# Designing a minibinder against a YceI-like protein

The target is a lipid/polyisoprenoid-binding YceI-like domain-containing protein from Cytophagales.

Target sequence: MKKFSLIILAVLFAFSAVQAQKKKAKNGKSTLFSHTAAEDIKAESNSVTSLLNTATGDLIFVVPVQTYKFKKSLMQKHFNQSRFMDSKNHPKIKFKGKITNLSAVNFSKDGKYNVNVSGNITIRGTTKPQNTTATLTVKGGTVKGYSSFTVKNIGQFGVGKPKNRKKKGNVADNIDCKVWVTYK

Starting binder, the first reference: QSKYDFDAILSSEDDDGGREERRNRLWNLAANMMDSDGDADSEEEERVLRRTFKVLDEDDEEEQ

Predicted structure:
Amino acid sequence: MKKFSLIILAVLFAFSAVQAQKKKAKNGKSTLFSHTAAEDIKAESNSVTSLLNTATGDLIFVVPVQTYKFKKSLMQKHFNQSRFMDSKNHPKIKFKGKITNLSAVNFSKDGKYNVNVSGNITIRGTTKPQNTTATLTVKGGTVKGYSSFTVKNIGQFGVGKPKNRKKKGNVADNIDCKVWVTYK
Amino acid sequence: QSKYDFDAILSSEDDDGGREERRNRLWNLAANMMDSDGDADSEEEERVLRRTFKVLDEDDEEEQ
Repeated sequence: MKKFSLIILAVLFAFSAVQAQKKKAKNGKSTLFSHTAAEDIKAESNSVTSLLNTATGDLIFVVPVQTYKFKKSLMQKHFNQSRFMDSKNHPKIKFKGKITNLSAVNFSKDGKYNVNVSGNITIRGTTKPQNTTATLTVKGGTVKGYSSFTVKNIGQFGVGKPKNRKKKGNVADNIDCKVWVTYK
Repeated sequence: QSKYDFDAILSSEDDDGGREERRNRLWNLAANMMDSDGDADSEEEERVLRRTFKVLDEDDEEEQ
């Protein structure tokens, strides 16, 4: 009786303290879509990794650039070339940020939560502010995250220089991004 | 230095408190690798990161 009761209390206490804090996700999904009518960019990666600290709201995402797959192999080659993503020299896209309304989320209660995420994205070695909103769905200790956002003016990262531009510089293009992760 | 921390973390798993601490240290190691600007040896860093996630997954599945 005494040992049995102490074991139950210890398990409940340890479970609430440990399992609520540091979450991980792998094999997450990311899609890219271009708004431009002249270029139909559509790519998907299933190799998103992410870490989430539920106690602080800190998070980080990484996507290996070469894991983005295109329907046409020529588009995939162009995407990885030095004039675009230069993936040999800049092999990952990184986002590091924080949930800014963490108090709106109860990671111990099943439900769907809308969160604001503020941080910095690194693309082709250039780091810029990027903010987004996301949905966190909590069920049975599993946290599923989804976000849809636009990376504006990708030329600021050195991405996508037109090969015949001489002095006007890069054309400002936007890329729509979606990300799905499951944290455990 | 991060590589040496990975091996040391794996060798310290002898009790229940050690397993929770090991998970926390592996998680922090993964965070540091993901946050790094290690552009020169990214292939090796990716291998260590992948192995770190594999160990984290195996430990979490064992608890399930």

All structures here are computed, and every verdict rests on a prediction about the interface, not on a measured affinity.

## Glu20Arg/Glu46Asp

Q: Binder Glu20, in helix 2, has no steady target contact, and Glu46, in helix 3, only grazes target Pro64. What follows from reversing one charge and shortening the other side chain?

A: Predicted affinity is much lower, and no reliable pose emerges. Such sparse contacts do not explain the loss.

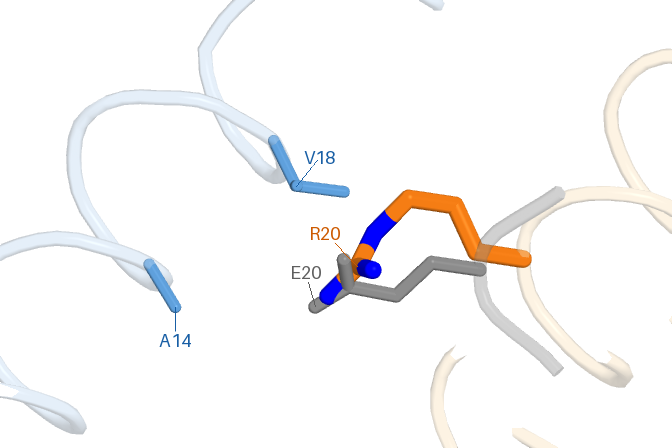
Glu20Arg on the reference pose near target Ala14 and Val18, with the old side chain gray, the new one orange and target residues blue. These views use one predicted model apiece and draw its polar contacts as dashes; only those that persist from model to model count as bonds in the text.

## Met34Gln/Leu56Gln

Q: Binder Met34, in helix 2, rests against target Thr49, Ser50, Leu51, Ile60, Phe61 and Val62, while Leu56, in helix 3, lies against target Lys24. How does glutamine do at both?

A: The variant has far lower predicted affinity and no dependable pose. A polar amide probably suits Met34's largely hydrophobic patch poorly, though either substitution could be responsible.

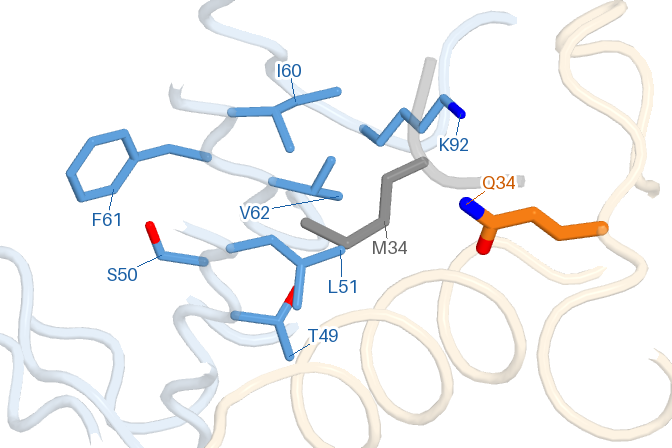
Met34Gln on the reference pose, with target residues including Leu51, Ile60 and Val62.

## Phe53Val/Asp57His

Q: In binder helix 3, Phe53 contacts target Lys24, Lys26, Thr49 and Leu51, and Asp57 forms salt bridges with both lysines. What do valine and histidine do here?

A: Predicted affinity drops steeply, leaving the binder's placement uncertain. Valine covers less surface than a ring and histidine lacks the negative charge, so both may contribute.

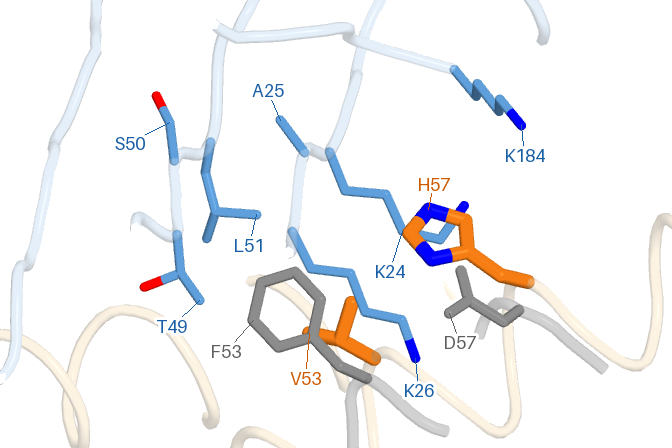
Phe53Val/Asp57His on the reference pose, with target Lys24, Lys26, Thr49 and Leu51.

## Arg23Leu/Trp27Phe/Phe53Ile

Q: In binder helix 2, Arg23 hydrogen-bonds to the backbone of target Lys22. Trp27 bonds to that of target Lys23 and lies against Lys22, Leu51, Leu52 and Asn53. What if both change along with binder Phe53?

A: The result is much lower predicted affinity, without a credible pose. Two side-chain hydrogen-bond donors disappear and both aromatic sites shrink, and these effects cannot be separated.

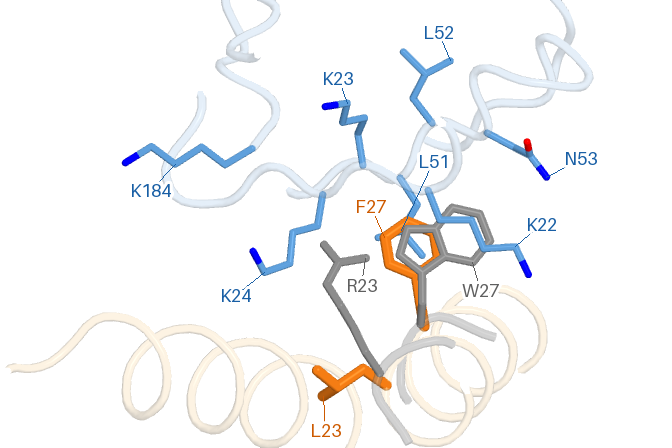
Trp27Phe and Arg23Leu on the reference pose, with target Lys22, Lys23, Leu51 and Asn53.

## Ala31Leu/Asp59Val

Q: Binder Ala31, in helix 2, scarcely reaches target Leu51 and Ile60, and Asp59, in helix 3, has no steady partner. What comes of making both more hydrophobic?

A: Predicted affinity is higher, and this variant becomes the reference. Leu31 now packs against target Leu51 and Ile60, while Val59 has no lasting contact. Binder Trp27 loses target Leu52, and binder Asn28 loses its hydrogen bond to target Lys22. Better filling of the hydrophobic patch is a plausible cause, although Leu31 is not tested alone.

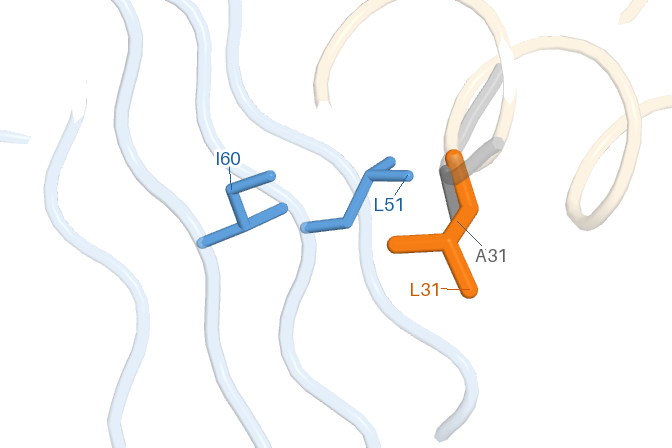
Ala31Leu beside target Leu51 and Ile60.

## Met34Leu/Asp35Ala/Ser36Ala

Q: Binder Met34 covers the hydrophobic patch, Asp35 pairs with target Lys94 and Lys96, and the backbone of loop residue Ser36 bonds to target Lys92. How do leucine and two alanines compare?

A: They give lower predicted affinity. Leu34 keeps target Thr49, Leu51, Ile60 and Val62 but loses Ser50 and Phe61. Ala35 forms no salt bridges, and the backbones at 34 and 36 now bond to target Lys94. Reduced packing and lost charge pairs probably outweigh a new bridge from binder Glu46 to target Lys92.

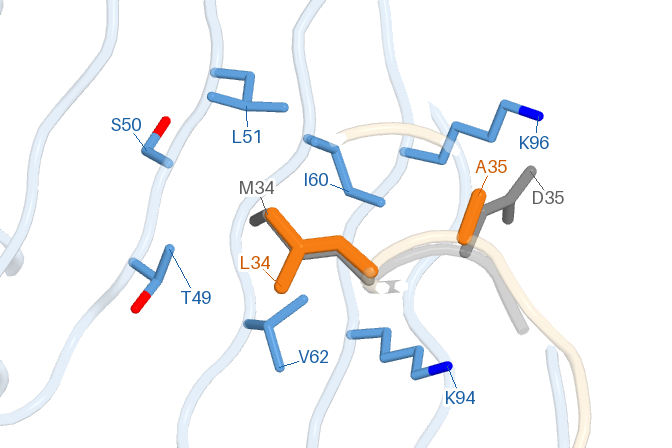
Met34Leu and Asp35Ala with target Leu51, Ile60, Val62, Lys94 and Lys96.

## Trp27Phe/Phe53Ile

Q: Binder Trp27 now contacts target Lys22, Lys23 and Leu51, and Phe53 contacts target Lys24, Ala25, Lys26 and Leu51. What happens when both shrink while binder Arg23 stays?

A: Predicted affinity is far lower, with no settled pose. Keeping the arginine does not rescue this pair, suggesting that at least one of the original aromatics matters.

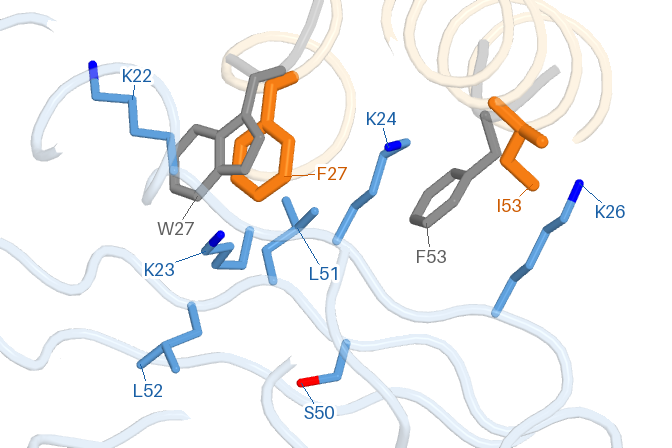
Trp27Phe/Phe53Ile on the reference pose, with target Lys22, Lys24, Lys26 and Leu51.

## Met34Ser/Asp35Glu/Leu49Val

Q: Binder Met34 sits on the hydrophobic patch, Asp35 bridges to target Lys94 and Lys96, and Leu49, in helix 3, brushes target Thr49. What is the effect of serine, glutamate and valine?

A: A large fall in predicted affinity follows, and the pose is unresolved. Glutamate preserves the charge, so small, polar Ser34 is the likeliest suspect, though it is not isolated.

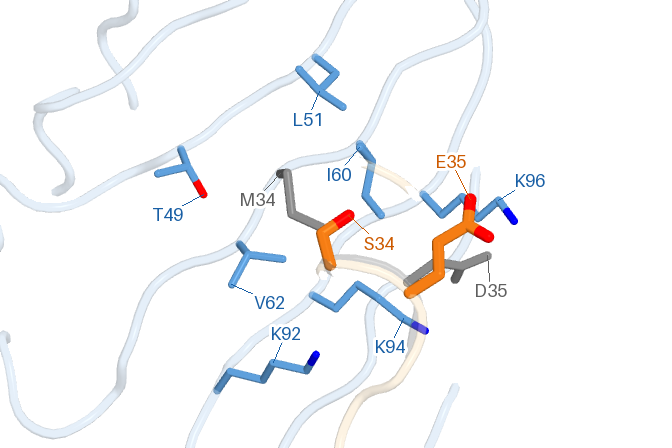
Met34Ser and Asp35Glu on the reference pose, with target Ile60, Val62, Lys94 and Lys96.

## Arg23Tyr/Glu46Pro/Asp60Glu

Q: Binder Arg23 bonds to the backbone of target Lys22, Glu46 grazes target Pro64, and Asp60, in helix 3, pairs with target Lys24. How does this trio fare?

A: Its predicted affinity is much lower, and no trustworthy pose is found. Proline lacks a backbone NH and may disrupt helix 3, although the other substitutions could also contribute.

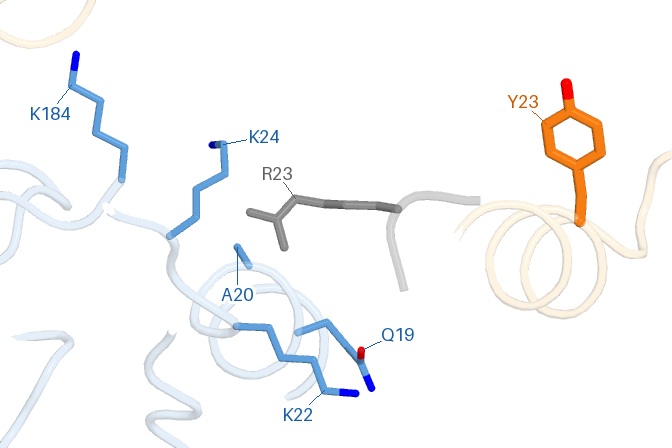
Arg23Tyr on the reference pose, with target Gln19, Lys22 and Lys24.

## Glu20His/Arg23Gln/Asp57Gln

Q: Binder Glu20 has no steady partner, Arg23 bonds to target Lys22's backbone, and Asp57 bridges to target Lys24 and Lys26. What if all three lose their full charges?

A: Predicted affinity ends up far lower. His20 meets target Phe15, Gln23 bonds to target Gln19, and Gln57 touches target Lys184. These contacts apparently cannot replace Asp57's salt bridges and the hydrogen bond from binder Trp27 to target Lys23, which also disappears.

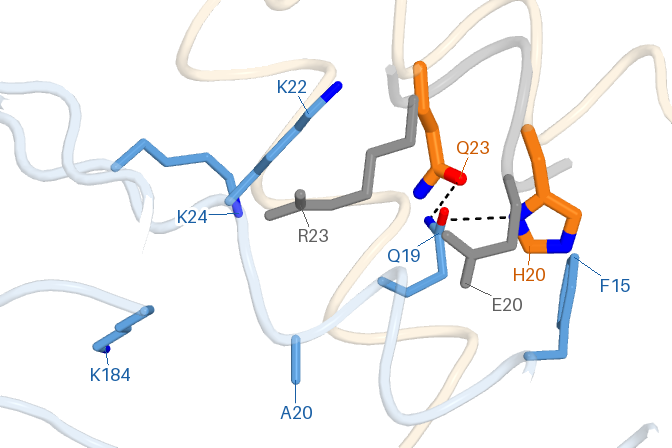
Arg23Gln and Glu20His with target Phe15, Gln19, Lys22 and Lys24.

## Glu20Arg/Phe53Ile

Q: Binder Glu20 makes no lasting contact, whereas Phe53 lies across target Lys24, Ala25, Lys26 and Leu51. How do these substitutions perform with binder Trp27 intact?

A: Much lower affinity is predicted, with no convincing pose. Branched isoleucine may fit poorly where a flat ring meets leucine and lysine carbon chains, but Arg20 clouds that inference.

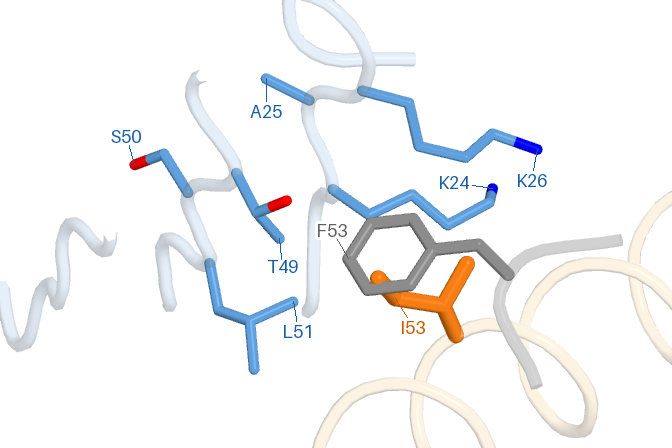
Phe53Ile with target Lys24, Ala25, Lys26 and Leu51.

## Glu20Arg/Glu46Asp/Arg51Glu

Q: Binder Glu46 only grazes target Pro64, and neither Glu20 nor helix 3's Arg51 has a steady target partner. What does rearranging these charges do?

A: Predicted affinity is higher, making this the new reference. The pose shifts, and Asp46 forms a salt bridge with target Lys92. Binder Trp27 regains target Leu52 and binder Leu31 gains a backbone hydrogen bond to target Lys96, while binder Arg23 and Trp27 lose their bonds to the target backbone.

Arg20 and Glu51 make no steady contact, though the added acid may suit this lysine-rich surface. Glu20Arg/Glu46Asp fares badly on the starting design, so the difference presumably involves Glu51, the inherited Leu31 and Val59, or their combination.

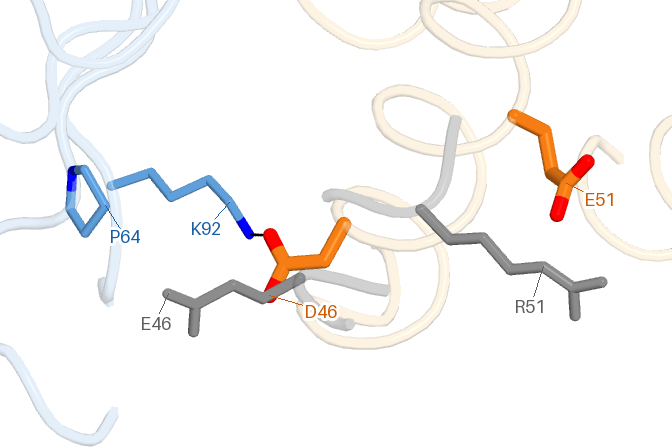
Glu46Asp and Arg51Glu with target Pro64 and Lys92.

## Ala30Ser/Asp46Glu/Phe53Met

Q: Binder Ala30, in helix 2, lightly touches target Leu51 and Ile60, Asp46 pairs with target Lys92, and Phe53 spans target Lys24 to Lys26, Thr49 and Leu51. How do serine, glutamate and methionine compare?

A: Predicted affinity is sharply lower, and the pose becomes uncertain. Flexible methionine may not replace a rigid ring, but the added hydroxyl and longer acid could also cost something.

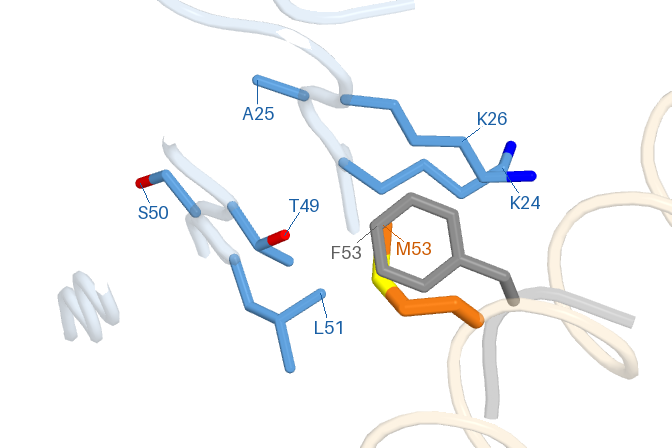
Phe53Met on the reference pose, with target Lys24, Lys26, Thr49 and Leu51.

## Trp27Phe/Ser36Gly

Q: Binder Trp27 lies against target Lys22, Leu51, Leu52 and Asn53, and Ser36 now has no steady contact. What follows from a smaller ring and a more flexible loop?

A: This variant has lower predicted affinity. Phe27 keeps all four partners, and Gly36's backbone bonds to target Thr122 and Thr127. Binder Met33 loses its backbone bond to target Lys94, and binder Leu49 leaves target Thr49. Less buried surface or a looser loop could be responsible. Because Phe27 allows a pose here, suspicion for the earlier collapses with it leans toward Ile53.

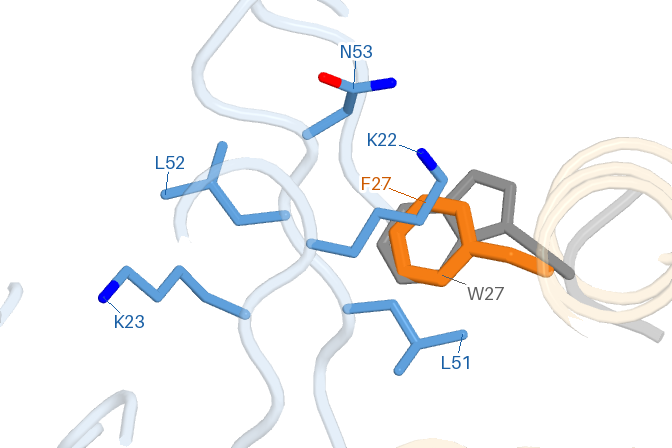
Trp27Phe with target Lys22, Leu51, Leu52 and Asn53.

## Asp37Asn/Ser42Asp

Q: Binder Asp37, in the loop, has no steady partner. Ser42, in helix 3, touches target Pro91 and bonds to target Lys92 through both backbone and side chain. What if the negative charge moves from 37 to 42?

A: Predicted affinity is much lower. Yet Asp42 keeps target Pro91 and forms a salt bridge with Lys92, and Asn37 bonds to target Thr127. Binder Met33 and Leu49 again lose target Lys94 and Thr49, respectively, but the contacts do not explain so large a drop.

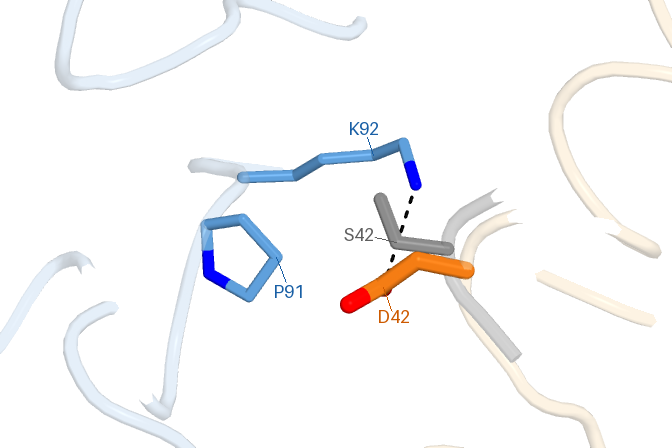
Ser42Asp with target Pro91 and Lys92.

## What the target asks of a binder

The best design carries Glu20Arg/Ala31Leu/Glu46Asp/Arg51Glu/Asp59Val, and its predicted affinity is much higher than that of the start.

Final sequence: QSKYDFDAILSSEDDDGGRRERRNRLWNLALNMMDSDGDADSEEEDRVLRETFKVLDEVDEEEQ

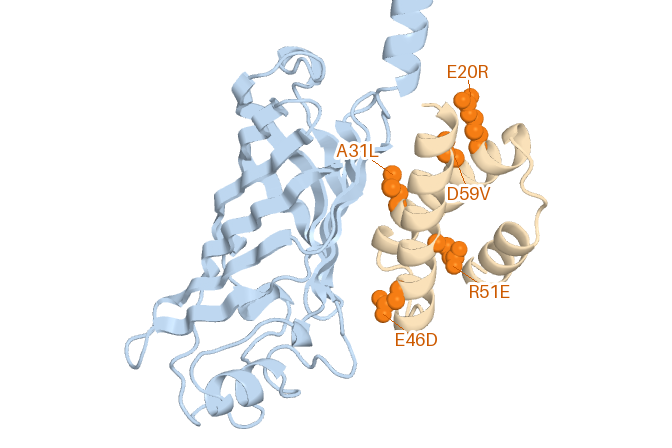
The final complex, with the target pale blue, the binder pale orange and side chains that differ from the start as orange spheres.

The predictions favor large nonpolar side chains laid across the target's strands. Binder Trp27 covers target Lys22 and Leu51 to Asn53, and binder Phe53 covers target Lys24 to Lys26, Thr49 and Leu51. Binder Leu31, Met34 and Leu49 share the patch around target Ile60 and Val62, while binder Leu56 rests on target Lys24.

Around this core, the models favor acids facing lysines: binder Asp35 with target Lys96, Glu45 with Lys92 and Lys94, Asp46 with Lys92, and Asp57 with Lys24. Neutral binder Ser42 supplies hydrogen bonds to target Lys92.

They disfavor variants that replace binder Phe53 or Met34, shrink Trp27, neutralize Asp35 or Asp57, or put proline in helix 3. Every variant changes several residues, so these preferences are inferences, and an extra salt bridge alone does not guarantee higher predicted affinity.